The starting design was a 93-residue minibinder against a Peptidase S24/S26A/S26B/S26C domain-containing protein from Pseudanabaena. All structures and binding effects described here were computed rather than measured.

Target sequence: MTRVYCCIPKPKPMLLRLFSTAVSAGFPSPADDYLEAHLDLNRYLINRPESTFFMRFEGEPMLECGLREGDLMIVDRFIAPEDKKIVVASIDGELVVRRLRIRGKRFQLVAENPDIKTISINKDSEFEIWGVITFTIRHHLFSSNLQCH

Starting design: MRNVTLEDIRREAEELRGKEGLKPSLRQLSEDFALLTYTFKASGNDVAASVLFRRDGNRWEILSIRLKPGDSKEEAKRSVEEQAERVIREALQ

Predicted structure:
């Protein structure tokens, strides 16, 4: 069963520092153009709390575009599901994560994994978009008390 | 928790009009159902998307989101409207 998490109502503002200069891999950036900015992650990540939900990503259907098992997806149900967006879709009662492709009058749900077949939508299938993925968040630290398989 | 009213939905739809290529419209279908539709072009073809809302107390929640192509914007829009009416009938059973 897919678990869906809702936004916390009326979260306390939390402005944290965001450095204006990007950190390059293995090579520090010059500091003389550094400007301090502030970021509230709730405001950055969530435009519409009432239509925004969180879900864990499962399996490997989007492996080649960088989604990994266990990633936290941020899903907005109000965003227009346009061509090339990554969506959570319901097909015949099952939720899947795919890239939406609109090709002429055909809709396709494309996996970013060559081992997983594209789902072609015909007029007789029960198909709906559940929401559009806007961000993914990946945890990189392990705790011995957490399940990390 | 913020309530989502029809006024809130209209405001969000107005913001979509500021985006190139989207033509939103909002219709209240009944006391308990409202439909937001928008049309756009994809690969030279007309597509309609719909967001069907159902009233729950003093707020409106998304019930379904559908996409349909058409030979025109009008045909695509009719297609999502017909689908929405079917979803409503099923929800009322």
């Amino acid at each position: 069963m897919t678990r869906v998490y809702c936004c916390i109502p009326k979260p306390k503002p939390m402005l944290l520092r965001l450095f204006s200069t990007a950190v390059s891999a293995g090579f520090p950036s010059p500091a003389d153009d550094y400007l301090e900015a502030h970021l509230d992650l709730n405001r950055y990540l969530i435009n519409r709390p009432e239509s925004t939900f969180f879900m864990r990503f499962e399996g490997e259907p989007m492996l080649e575009c960088g989604l990994r098992e266990g990633d936290l997806m941020i899903v907005d149900r109000f965003i227009a599901p346009e061509d090339k967006k990554i969506v959570v879709a319901s097909i015949d009662g099952e939720l899947v994560v795919r890239r939406l492709r609109i090709r002429g009058k055909r809709f396709q749900l494309v996996a970013e994994n060559p081992d997983i077949k594209t789902i072609s939508i015909n007029k007789d299938s029960e198909f709906e978009i559940w929401g559009v993925i806007t961000f993914t968040i990946r945890h990189h630290l392990f705790s011995s008390n957490l399940q990390c398989h | 928790m913020r309530n989502v009213t029809l006024e809130d939905i209209r405001r969000e739809a107005e913001e979509l009009r500021g985006k190139e290529g989207l033509k939103p419209s909002l219709r209240q279908l009944s006391e308990d159902f409202a439909l937001l539709t928008y049309t756009f072009k994809a690969s030279g073809n007309d597509v309609a998307a719909s967001v069907l809302f159902r009233r729950d107390g003093n707020r409106w929640e998304i019930l379904s989101i559908r996409l349909k192509p058409g030979d025109s914007k009008e045909e695509a829009k009719r297609s999502v409207e017909e689908q929405a009416e079917r979803v409503i009938r099923e929800a009322l059973q």

The binder's fourth strand lay along a target strand, with a backbone hydrogen bond joining binder I65 to target I129. Binder L67 rested against target P81, L100, F107 and I129, while binder R66 formed a salt bridge with target E128. The second strand reached target A80, P81 and I102, and the N-terminus and first helix met the target loops carrying R48, E50 and F78.

## Mutant 1: D8H

Binder D8, in the first helix, had no consistent contact with the target. For the D8H variant, the interface was predicted to bind better, and it became the working design. The histidine lay against target E50 and hydrogen-bonded to it. Removing a negative charge near that glutamate may also have helped.

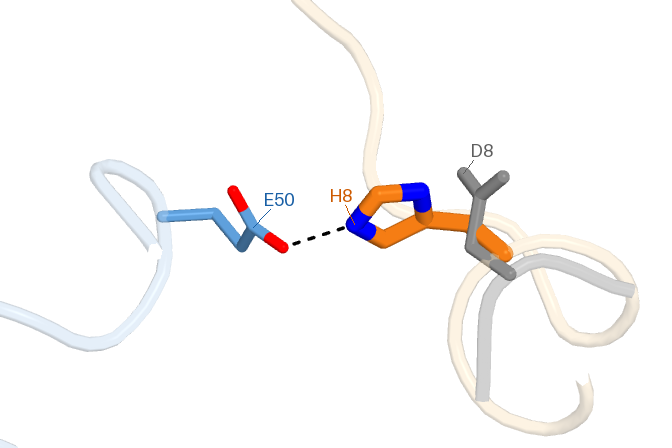
D8H beside target E50, with the old side chain in gray, the new one in orange and the target in blue. Each close-up shows one of several predicted models, with close polar atoms joined by dashes; a bond that most other predictions lack is treated as absent in the text.

## Mutant 2: E12F and P69I

Binder E12, in the first helix, had paired with target R48 and touched F78, close to the like-charged E50. Binder P69, in the fourth strand, had touched target K105 and F107. Predicted binding with E12F and P69I improved, and both were kept.

F12 lay against target F78, binder E15 took over the salt bridge to R48, and I69 added target R106 and K123 to the proline's contacts. Aromatic packing or the longer reach of isoleucine could each explain the gain.

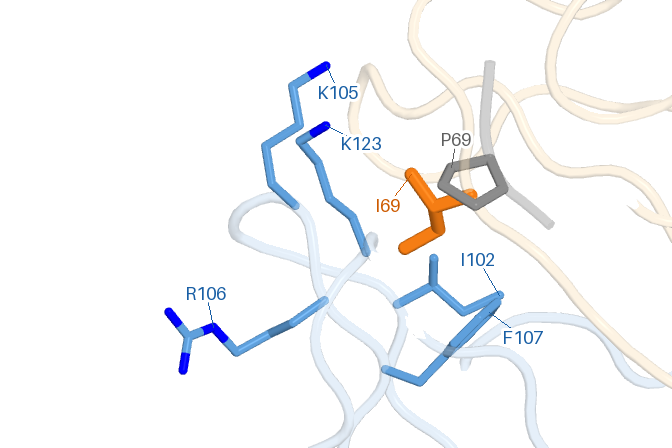
P69I among target I102, K105, R106, F107 and K123.

## Mutant 3: A42S and K68A

Binder A42, in the second strand, had touched target I102. Binder K68, in the fourth, had hydrogen-bonded to the backbone of target K123 and met S125 and E126. With A42S and K68A included, the binder was expected to outbind the working design, and both were carried forward.

S42 stayed on I102, A68 only grazed target F107, and binder R66 gained packing against target E128. Trimming the lysine may have let the strand settle, though the contacts offered no clear explanation and neither substitution was tested alone.

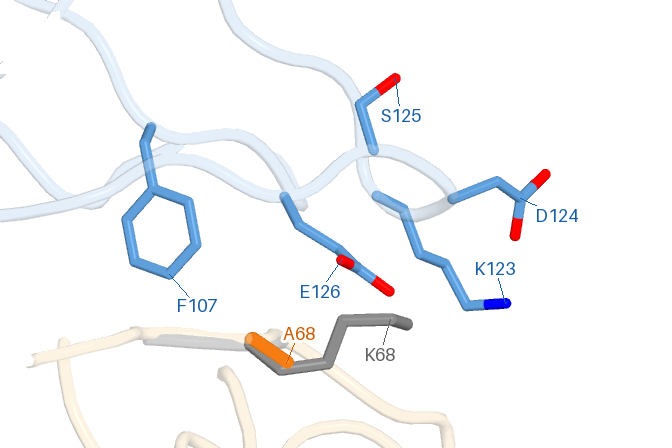
K68A near target F107 and the stretch from K123 to E126.

## Mutant 4: I65R and I69F

Binder I65 had packed against target R77 and I129, pairing with the I129 backbone, while binder I69 had touched target I102, K105, R106 and F107. Calculations indicated that I65R with I69F strongly disfavored complex formation, and the pair was dropped.

R65 left I129 and hydrogen-bonded to the backbone of target R77 and I79. F69 kept the same neighbors, but the backbone bonds from binder L67 to target F127 and binder N45 to target K105 disappeared. Disrupted strand pairing was a likely cause.

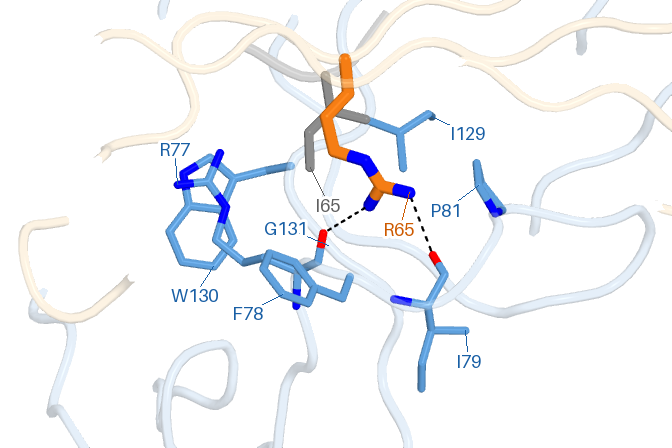
I65R with target R77, I79, P81 and I129.

## Mutant 5: H8V

Binder H8 still rested on target E50, although their hydrogen bond had gone in mutant 2. The predicted effect of H8V on binding was negative, so histidine stayed.

Valine also touched E50, and binder R11 gained a salt bridge to it, but binder L67 lost its backbone bond to target F127. A polar ring probably suited this acidic neighbor better than valine, whose branching is also less favorable in a helix.

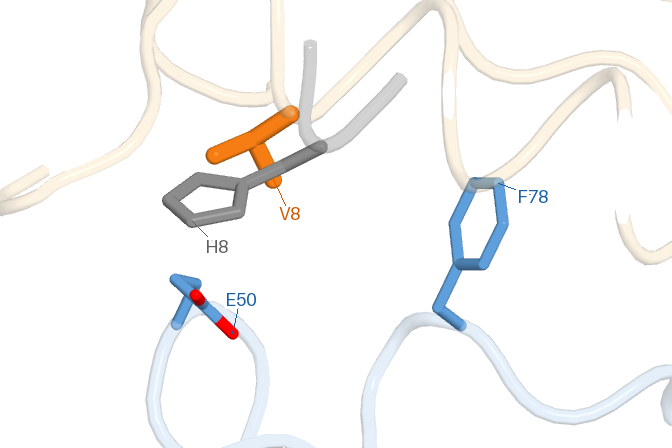
H8V beside target E50 and F78.

## Mutant 6: I65V and L67M

Binder I65 had touched target R77 and I129, and binder L67 had sat among target P81, F107, F127 and I129. For the variant with I65V and L67M, the modelled interface bound about the same, and neither was adopted.

V65 gave up R77, M67 added target L100, and both kept their backbone bonds. These positions appeared to tolerate similar hydrophobic side chains, although opposing effects could have cancelled.

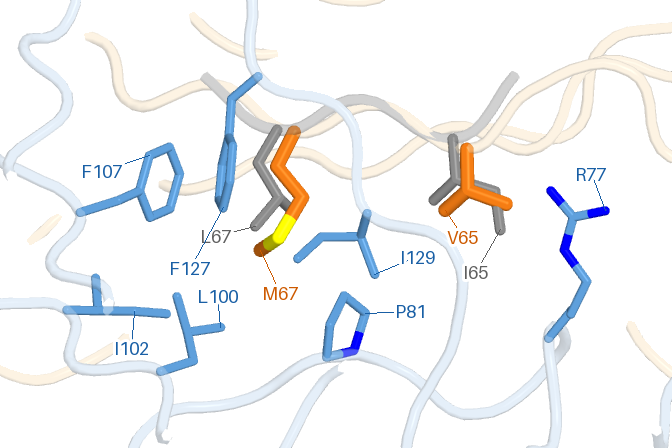
I65V and L67M against target R77, P81, L100, F107, F127 and I129.

## Mutant 7: E15Q

Binder E15, in the first helix, had formed a salt bridge with target R48. Computed binding with E15Q held, and the working design was unchanged.

Glutamine hydrogen-bonded to R48, apparently an adequate replacement. Binder R66 lost its salt bridge to target E128, and binder L67 its backbone bond to target F127, so neither loss always carried a penalty.

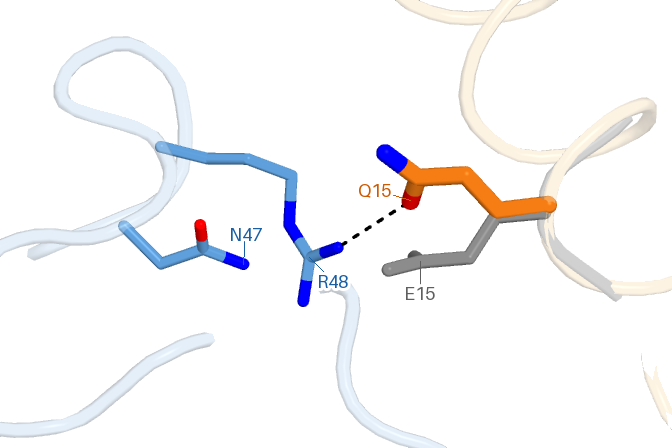
E15Q next to target N47 and R48.

## Mutant 8: S42F and I65E

Binder S42 had touched target I102, and binder I65 had lain against target R77 and I129. With S42F and I65E included, the binder was predicted to fall far short of the working design, and both were discarded.

The mutant could not be placed reliably on the target, leaving its contacts unknown. A charge at 65 may again have disturbed the strand pairing, but a bulky ring at 42 could also have interfered.

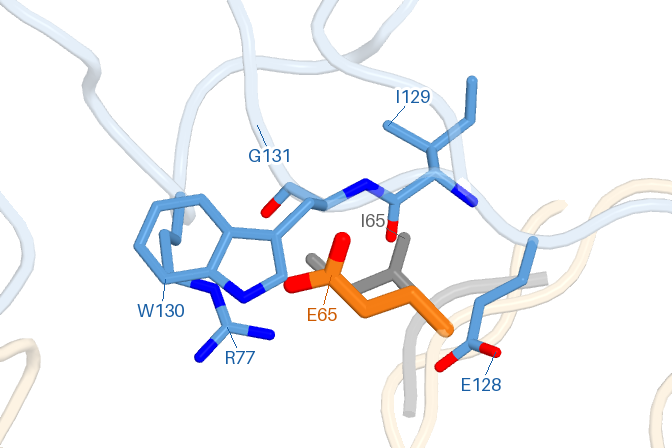
I65E, laid onto the earlier design's pose, near target R77, E128, I129 and W130.

## Mutant 9: Y38W and S64E

Binder Y38, in the second strand, had covered target A80, and binder S64, in the fourth, had just brushed target E128. Calculations indicated that Y38W with S64E was roughly neutral toward complex formation, and neither was kept.

W38 remained on A80, so the larger ring found no new partner. E64 met the like-charged E128, while binder R66 lost its packing there and its salt bridge to target E126. The contacts did not explain why this cost so little.

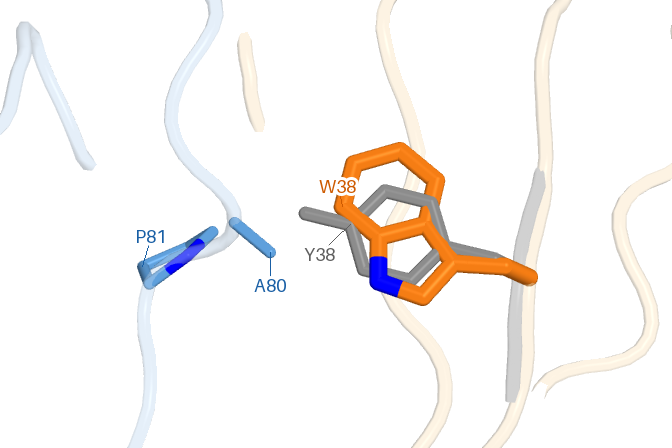
Y38W beside target A80 and P81.

## Mutant 10: G70A

Binder G70, in the loop after the fourth strand, had made only glancing contact with target K123. The predicted effect of G70A on binding was neutral, and glycine stayed. Alanine found no lasting partner, which suggested that its methyl group lay outside the interface.

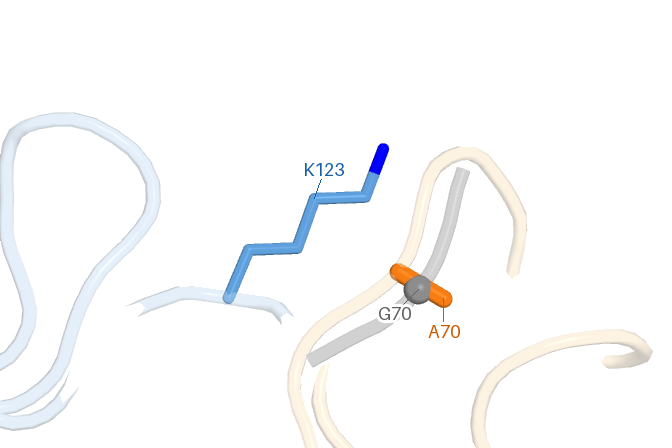
G70A near target K123.

## Mutant 11: A68R and I69F

Binder A68 had grazed target F107, and binder I69 had touched target I102, K105, R106 and F107. For the variant with A68R and I69F, the interface was predicted to bind worse, and it was set aside.

R68 scarcely reached target F107 and K123, and F69 kept the isoleucine's partners. As in mutant 4, which shared I69F, binder N45 and L67 lost their bonds to the target backbone. The ring may have displaced the strand, though its effect was never isolated.

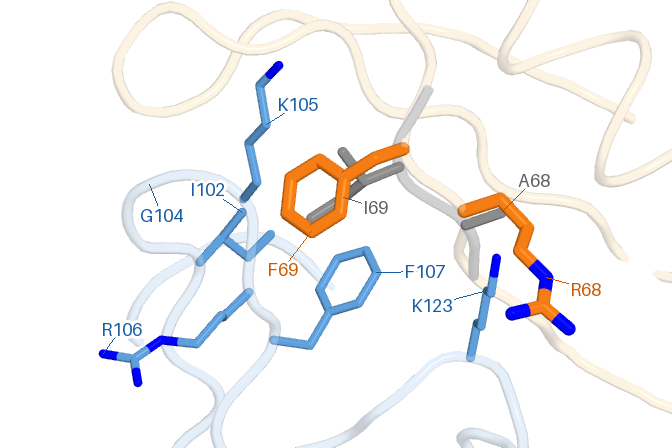
A68R and I69F with target I102, K105, R106, F107 and K123.

## Mutant 12: N45D and I69N

Binder N45, in the third strand, had hydrogen-bonded to the backbone of target K105, part of the patch under binder I69. Modelled binding with N45D and I69N worsened, and neither was retained.

D45 shifted to the backbone of target G104. N69 bonded to the K105 backbone but lost target I102 and R106. The new polar contacts probably did not repay the lost packing, although the added charge at 45 may have contributed.

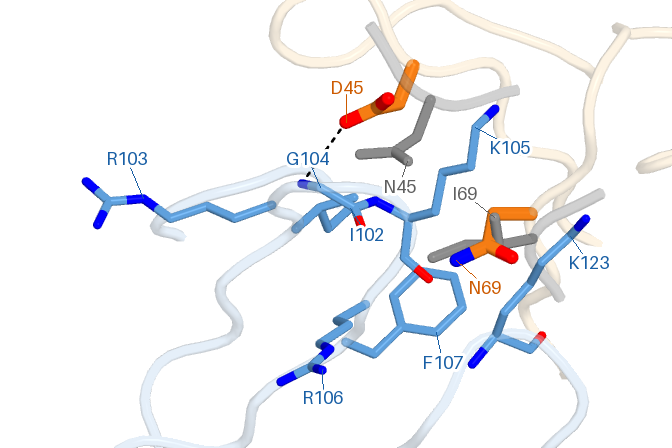
N45D and I69N along target I102 to F107.

## Mutant 13: Y38L and R66Q

Binder Y38 had rested on target A80, and binder R66 had formed salt bridges with target E126 and E128. With Y38L and R66Q included, the binder was expected to underperform the working design by a wide margin, and the pair was rejected.

L38 still touched A80, but Q66 hardly reached target F127 and E128. Losing the positive charge beside this acidic patch was a plausible cause, since mutants 7 and 9 had only loosened the arginine's contacts. Losing the ring at 38 could also have mattered.

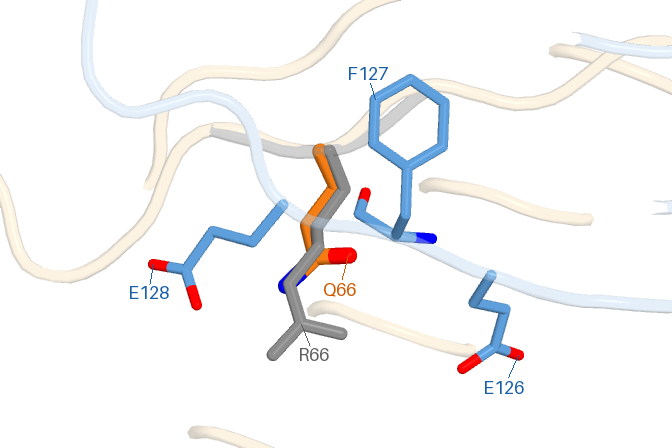
R66Q opposite target E126, F127 and E128.

## Mutant 14: L67Q

Binder L67 had packed against target P81, F107, F127 and I129 and paired with the F127 backbone. Calculations indicated that L67Q strongly disfavored complex formation, so leucine stayed.

Glutamine lost F127 while keeping the other neighbors, and binder I65 lost its backbone bond to target I129. An amide is costly to bury among nonpolar groups, which likely explained why this site tolerated methionine but not glutamine.

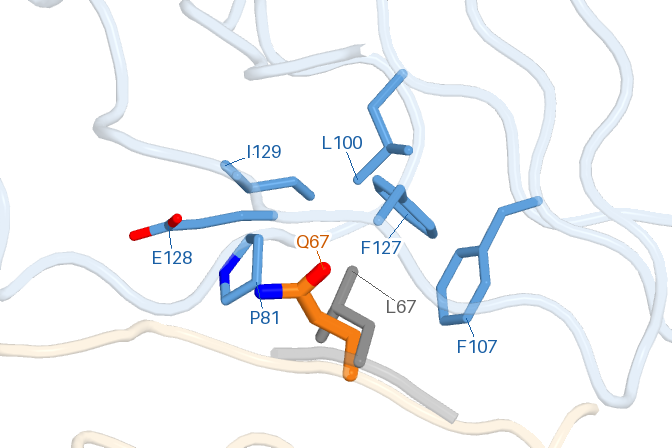
L67Q among target P81, L100, F107, F127 and I129.

## Mutant 15: L22F and S43N

Both binder positions lay in loops, where L22 had no regular target partner and S43 only skimmed target D83 and I102. The predicted effect of L22F with S43N on binding was positive, and both entered the working design.

F22 lay against target A80 and E82, N43 hydrogen-bonded to D83 and the I102 backbone, and binder K19 gained a salt bridge to E82. The larger side chains seemed to close gaps at the rim, though their separate shares were unknown.

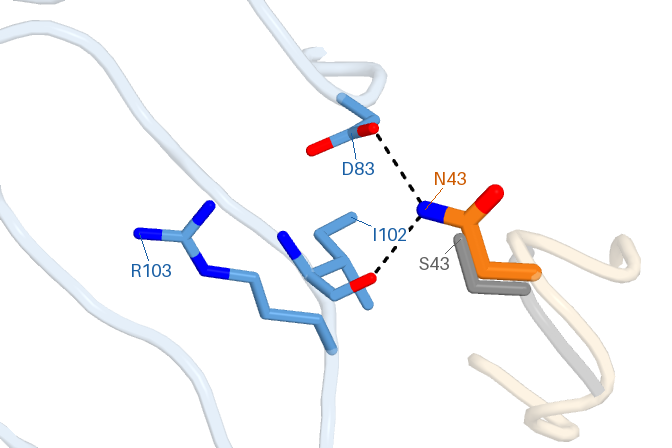
S43N with target D83, I102 and R103.

## The final design and what the target favored

The best design came from mutant 15 and carried D8H, E12F, L22F, A42S, S43N, K68A and P69I. It was predicted to bind far better than the start, with a confidently modelled interface.

Final design: MRNVTLEHIRRFAEELRGKEGFKPSLRQLSEDFALLTYTFKSNGNDVAASVLFRRDGNRWEILSIRLAIGDSKEEAKRSVEEQAERVIREALQ

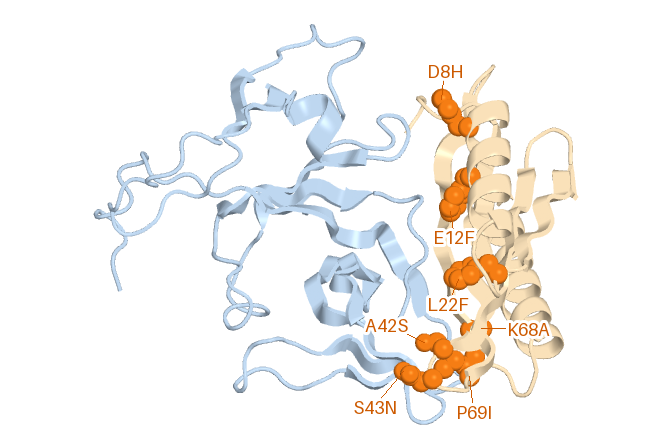
The final complex, with the target in pale blue, the binder in pale orange and side chains that differ from the start as orange spheres.

The predictions favored a binder strand paired with target F127 to I129, carrying hydrophobic side chains at binder 65 (isoleucine or valine) and 67 (leucine or methionine). Arginine at 66 complemented target E126 and E128, and the preferred strand continued with alanine at 68 and isoleucine at 69. Of these positions, only 67 was tested alone.

Around that core, the predictions favored binder H8 beside target E50, aromatic rings at binder 12, 22 and 38 over target F78 and A80, a small residue at 42, and asparagine at 43 toward target D83. Either glutamate or glutamine at binder 15 suited target R48. They argued directly against glutamine at 67 and valine at 8. On the less certain evidence of paired substitutions, they also disfavored a charge at 65, loss of the charge at 66, and an aromatic or polar side chain at 69.